# Shaping a minibinder against a DUF3717 protein

The target, a DUF3717 domain-containing protein from Burkholderiaceae: MNDELIERVAAHIARYLERNPAAADTVEGVHAFWIGAQCAQESLDVTQAALEYLLEQGAIMNVPVGNRMLWRAIRQSDRAGP

The starting 64-residue minibinder: MSDEEEIQANAEFEQIAKQEDKKKAKKFIKKQVKEHPGNEGVFESVFKDFLAELPKRQAARGNN

Modelled complex:
């Protein structure tokens, strides 16, 4: 797995969540709608690895909702910090 | 989307799904995607599941 590619996709995910802090979606939704068409040409596996990378860093969380697993920002009420 | 907003949206969609009204369901999903673009994939998945379940419900009734 190419670490530079995983980090690039992870940065796109993190940037999307900075702009859309209430967003939550499945790995398929993140792949299709968060990371842009150029990154989505890579495999879904890269998106999954990028999400897991961010999860390990404590930057995002996952939540089961019904029969689906959703990925989202860690709950923080104020992102306008210094 | 807050947890409370998600619970409300799920309850509202469930009522629409009981009516088996594809047009109303599609309109509701489009509204949710417009209001919550970061959740587009999950709303598409919900609508896909509704469409897949609909013929099963109708077949069960048609056997009566």
């Amino acid at each position: 797995m190419n670490d530079e590619l995983i980090e690039r996709v992870a940065a796109h995910i993190a940037r999307y969540l900075e702009r859309n802090p209430a967003a939550a979606d499945t790995v398929e939704g993140v792949h299709a709608f968060w990371i842009g068409a150029q990154c989505a040409q890579e495999s879904l596996d890269v998106t999954q690895a990028a999400l897991e990378y961010l999860l390990e860093q404590g930057a995002i969380m996952n939540v089961p909702v019904g029969n689906r697993m959703l990925w989202r920002a860690i709950r923080q009420s104020d992102r306008a910090g210094p | 989307m807050s947890d409370e907003e998600e619970i409300q949206a799920n309850a509202e969609f469930e009522q629409i799904a009981k009516q088996e009204d594809k047009k109303k369901a599609k309109k509701f999903i489009k509204k949710q995607v417009k209001e919550h673009p970061g959740n587009e994939g999950v709303f598409e998945s919900v609508f896909k599941d509704f469409l897949a379940e609909l013929p099963k419900r109708q077949a069960a009734r048609g056997n009566n």

The target's site includes a loop from A22 to T26, helical aromatics Y16, F33 and W34, and strands bearing V63, V65, R68, L70 and R72, followed by R75 in a loop. The binder meets it with helix 1, helix 3 and the loop leading into helix 3.

All structures and effects here come from a structure prediction model, and real binding may differ. Each variant is built from and compared with the incumbent, the best design so far. Residues are the binder's unless identified as the target's.

## The entrance to helix 3

E40 lies against target F33 and hydrogen-bonds through its backbone to target D25. The replacement E40P is predicted to destabilize the complex, and the variant cannot be placed reliably. Proline has no amide hydrogen and restricts the backbone, which may distort this turn.

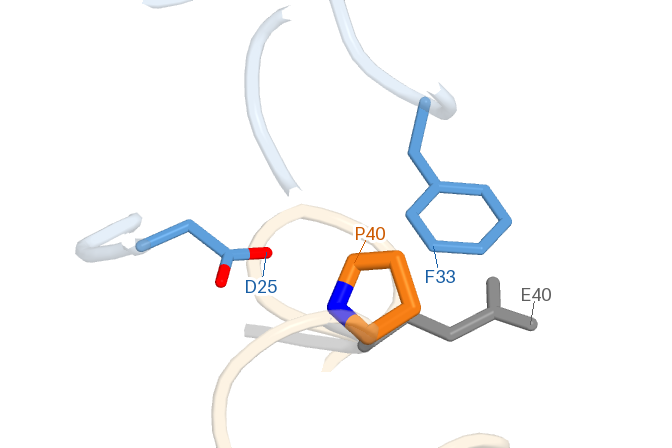
E40P overlaid on the incumbent's pose near target D25 and F33, with the old side chain gray, the new one orange and target residues blue. These views use one predicted model apiece and draw its polar contacts as dashes; some don't hold up in repeat predictions, and the text doesn't count them.

G38D and V42I come together. The backbones of G38 and V42 hydrogen-bond to target W34 and D25, respectively, and V42 touches target L70. The pair is expected to reduce affinity, and no dependable pose emerges. Either larger side chain could crowd the interface.

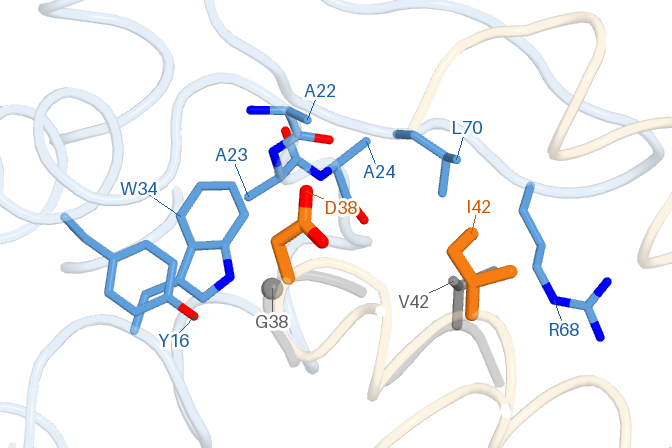
G38D and V42I overlaid on the incumbent's pose near target A24, W34 and L70.

## Helix 1 and the target's strands

E6L replaces a glutamate resting on target V65. It is predicted to stabilize the complex greatly and becomes the incumbent. Leucine keeps that contact and probably suits the nonpolar valine better than a carboxylate, which is costly to shield from water. Elsewhere, M1 and G38 gain backbone hydrogen bonds to target R75 and A24, respectively.

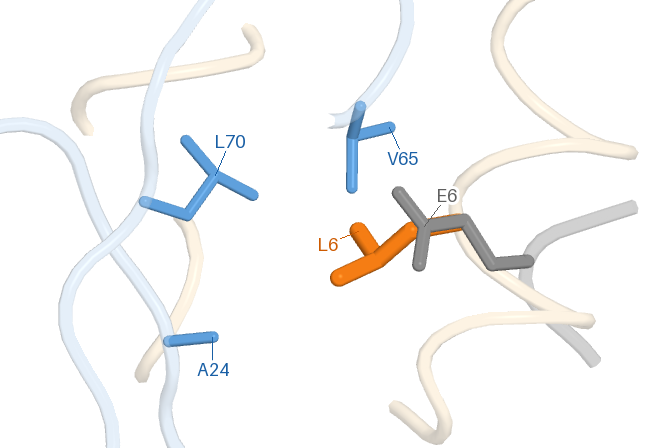
E6L beside target A24, V65 and L70.

## Helix 3 and its preceding loop

P37 only grazes target Y16, while the G41 backbone hydrogen-bonds to target D25. Combining P37K with G41M is expected to reduce affinity sharply, and the binder's placement becomes uncertain. Methionine may not fit where glycine sits, though losing the loop's proline could also matter.

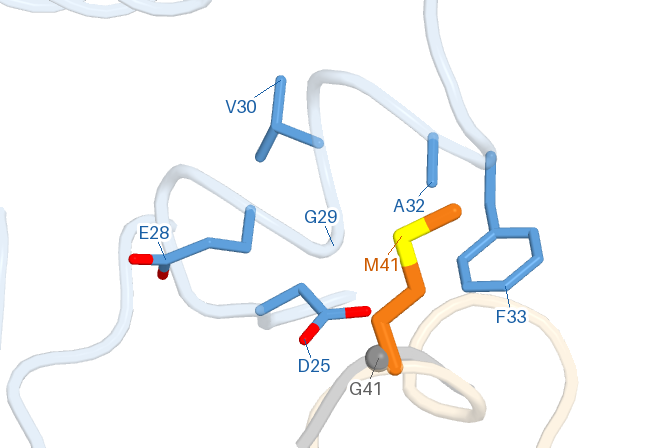
G41M overlaid on the incumbent's pose near target D25, G29 and F33.

The next variant carries E44L and S45T. E44 contacts target F33, and S45 makes backbone and side-chain hydrogen bonds to target R68. Predicted stability is about unchanged, so neither replacement is kept. L44 still meets target F33, but T45 only brushes target R68, and V46 loses contact with that arginine. A gain and a loss may cancel, or both replacements may matter little.

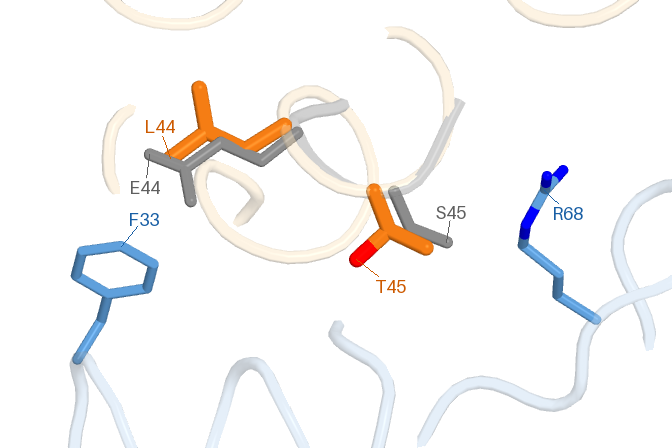
E44L and S45T with target F33 and R68.

P37F and N39D alter the proline that skims target Y16 and the asparagine that hydrogen-bonds to the backbone of target A24. Together they are predicted to destabilize the complex severely, leaving no trustworthy pose. Aspartate lacks asparagine's side-chain hydrogen-bond donor, a plausible cause that cannot be separated from the effect of P37F.

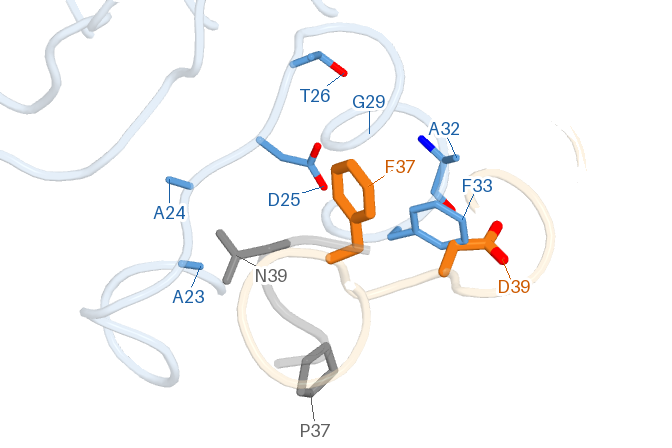
P37F and N39D overlaid on the incumbent's pose near target A24, D25 and F33.

## Around the target's arginines

L6R changes the leucine lying against target V65. A large reduction in affinity is expected. R6 touches target A24 and V65 and hydrogen-bonds to the backbone of target A22, but it lies near target R72 and R75, and D3 loses its salt bridge to the latter. Repulsion between positive charges probably outweighs the added contacts.

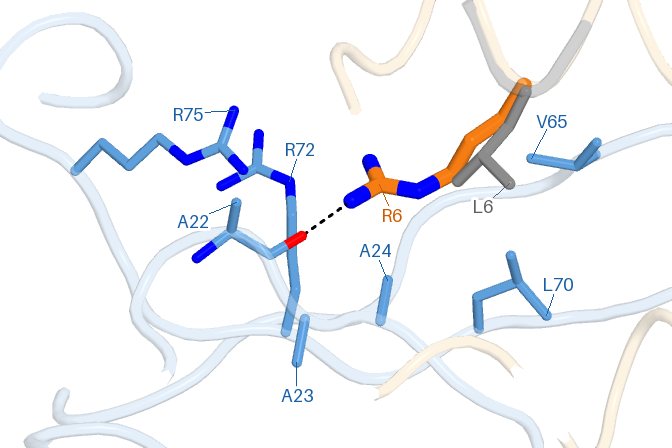
L6R among target A22, V65, R72 and R75.

S45W replaces the serine that hydrogen-bonds to target R68. It is predicted to destabilize the complex strongly. Tryptophan makes only glancing contact with target T26, E28 and R68. Since the threonine variant also loses serine's bonds without a net cost, bulk is the likelier problem.

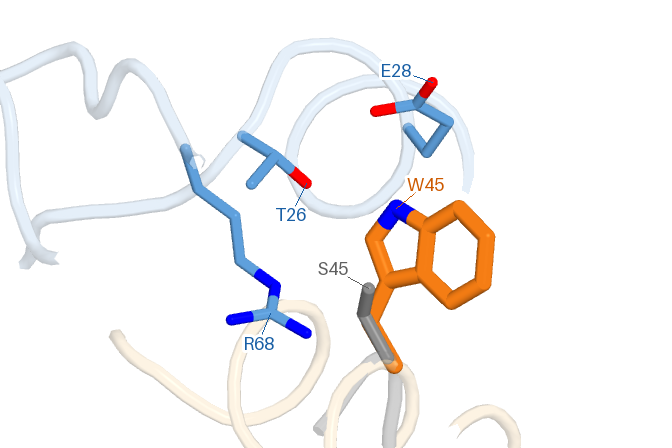
S45W near target T26, E28 and R68.

D49 forms a salt bridge with target R68. Neutralizing it with D49Q is expected to reduce affinity. Glutamine still hydrogen-bonds to the arginine, which suggests that the charge itself contributes.

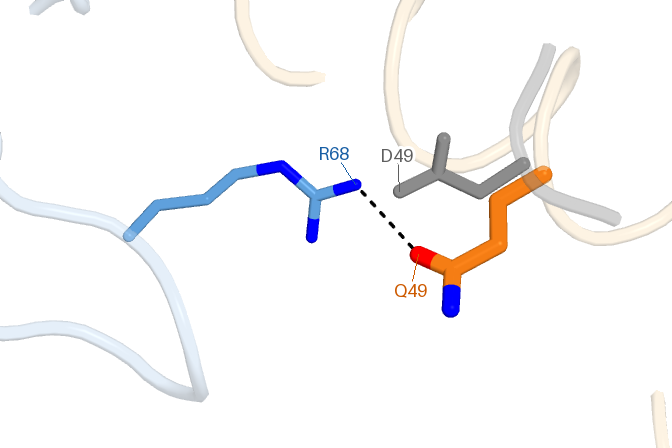
D49Q beside target R68.

## Facing target D25 and F33

E40L and E44L replace two glutamates touching target F33, the first also bonded through its backbone to target D25. This variant is expected to enhance affinity, and both replacements join L6 in the incumbent. The leucines preserve those contacts, while D3, L6 and N10 gain contacts with target V63, L70 and V65, respectively. A less acidic, more nonpolar surface probably suits the aromatic ring, but the credit belongs to the pair.

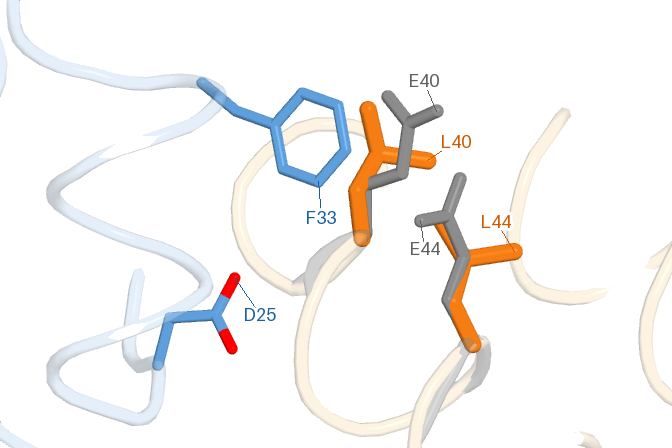
E40L and E44L with target D25 and F33.

G41K puts a lysine where glycine's backbone bonds to target D25. The complex is predicted to be greatly destabilized, with no reliable binding arrangement. Together with the methionine variant, this suggests that the helix approaches too closely here to admit a long side chain.

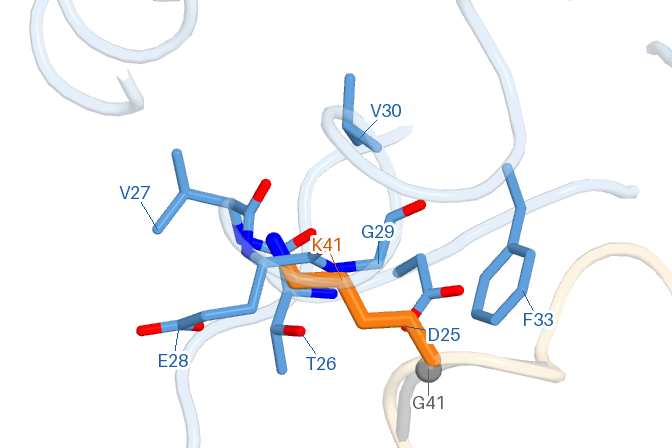
G41K overlaid on the incumbent's pose near target D25, T26, G29 and F33.

## The start of helix 1

In the incumbent, D3 touches target V63 and forms salt bridges with target R72 and R75. D3L is expected to reduce affinity substantially. Leucine retains the valine contact but cannot pair with either arginine, and L6 loses contact with target V65. This position appears to need charge, although nearby position 6 favors leucine.

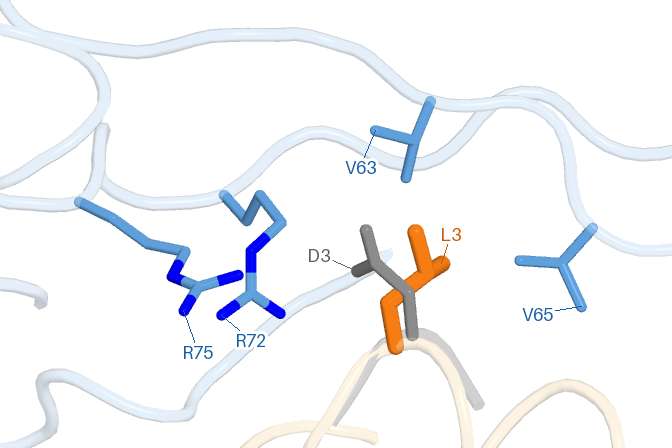
D3L among target V63, V65, R72 and R75.

## From the loop along helix 3

L40R replaces the leucine that covers target F33 and bonds through its backbone to target D25. Expected affinity stays about level, and L40 remains. Arginine keeps the ring contact, perhaps through its aliphatic stem, but loses the hydrogen bond. Neither leucine nor that bond seems essential, so the lost bond alone is unlikely to explain E40P.

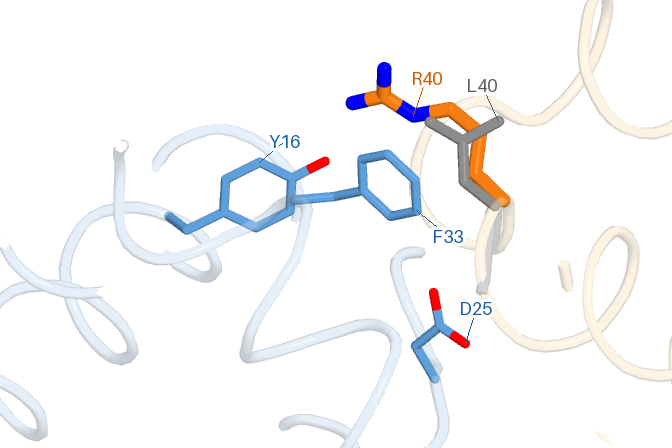
L40R near target Y16, D25 and F33.

N39 hydrogen-bonds to the backbone of target A24. N39R is predicted to destabilize the complex markedly. Arginine hardly reaches target A24 and D25; M1 loses its bond to target A22, and L6 and I7 leave target V65. The longer side chain apparently cannot reproduce asparagine's bond and may shift the binder.

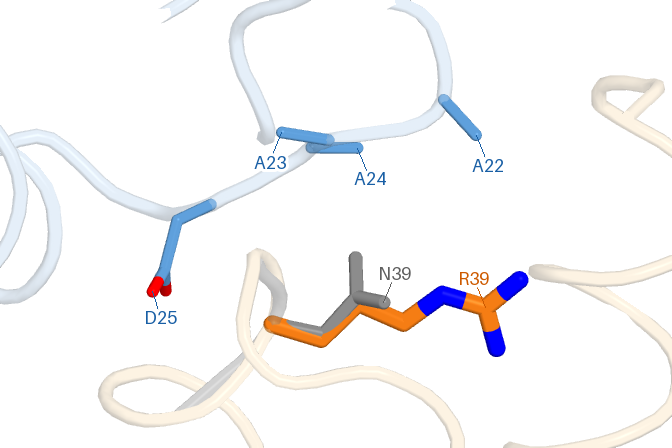
N39R beside target A22, A23, A24 and D25.

D49E lengthens the acid paired with target R68. Predicted stability is essentially the same, so D49 stays. Glutamate preserves the salt bridge, supporting the inference that charge matters more here than length.

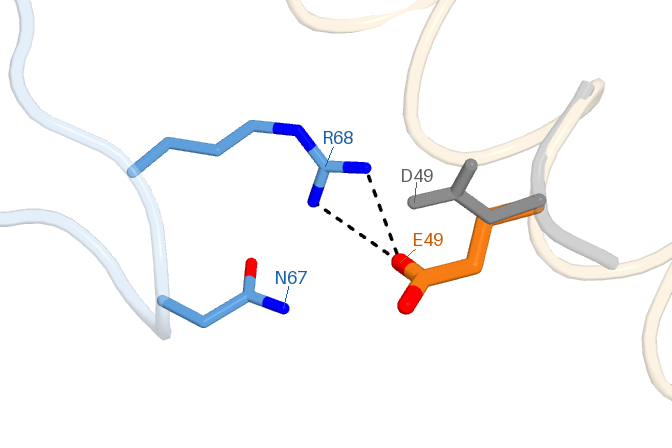
D49E with target N67 and R68.

G38 makes backbone hydrogen bonds to target A24 and W34. With G38Y, affinity is expected to fall. Tyrosine touches target Y16, N20 and A23, hydrogen-bonds to target N20 and keeps the bond to target A24, but the one to target W34 disappears. The loop may favor a conformation easier for glycine, consistent with the variant containing G38D.

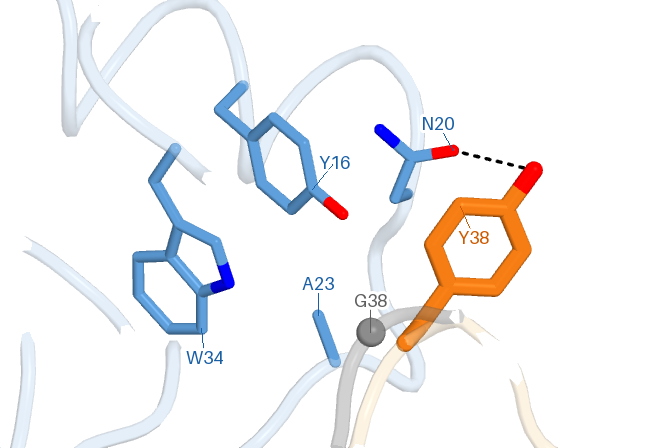
G38Y among target Y16, N20, A23 and W34.

V46M replaces a valine resting against target R68. It is predicted to stabilize the complex and is carried forward. Methionine touches the same arginine, so the contacts alone do not explain the gain. Its flexible chain may fit more closely along the arginine's stem.

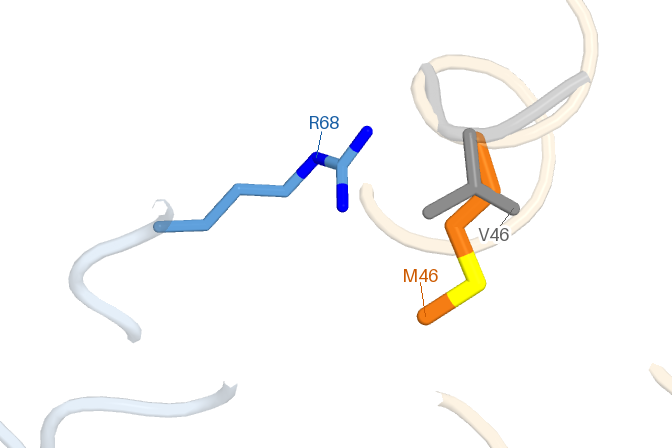
V46M beside target R68.

## The whole interface

The best design overall carries E6L, E40L, E44L and V46M, which together are expected to enhance affinity greatly over the start. Its interface is modelled with confidence.

Its sequence: MSDEELIQANAEFEQIAKQEDKKKAKKFIKKQVKEHPGNLGVFLSMFKDFLAELPKRQAARGNN

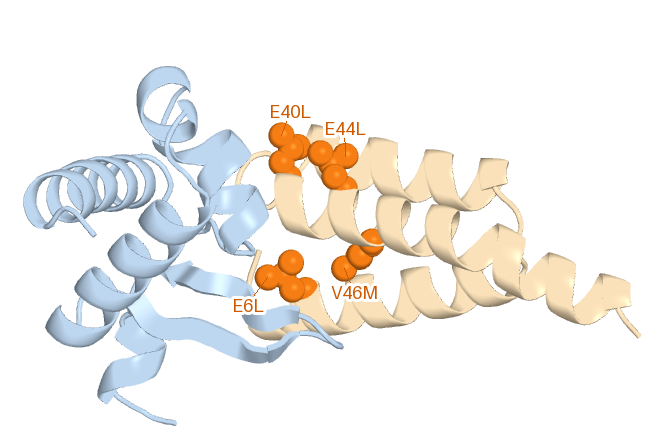
The final complex, with the target pale blue, the binder pale orange and side chains that differ from the start as orange spheres.

The predictions favor nonpolar packing flanked by acids. Leucine at position 6 suits target V65 and L70, and methionine at 46 suits target R68. Leucines at 40 and 44 are favored as a pair against target F33, though 40 also accepts arginine. The acids belong at position 3, facing target R72 and R75, and at 49, where either aspartate or glutamate pairs with target R68.

Near target A24 and D25, the predictions favor keeping G38, N39, G41 and V42, whose hydrogen bonds hold the target's loop, and they favor a small residue such as serine at 45. They argue against positive charge at 6, neutralizing 3 or 49, proline at 40, and large side chains at 38, 39, 41 or 45.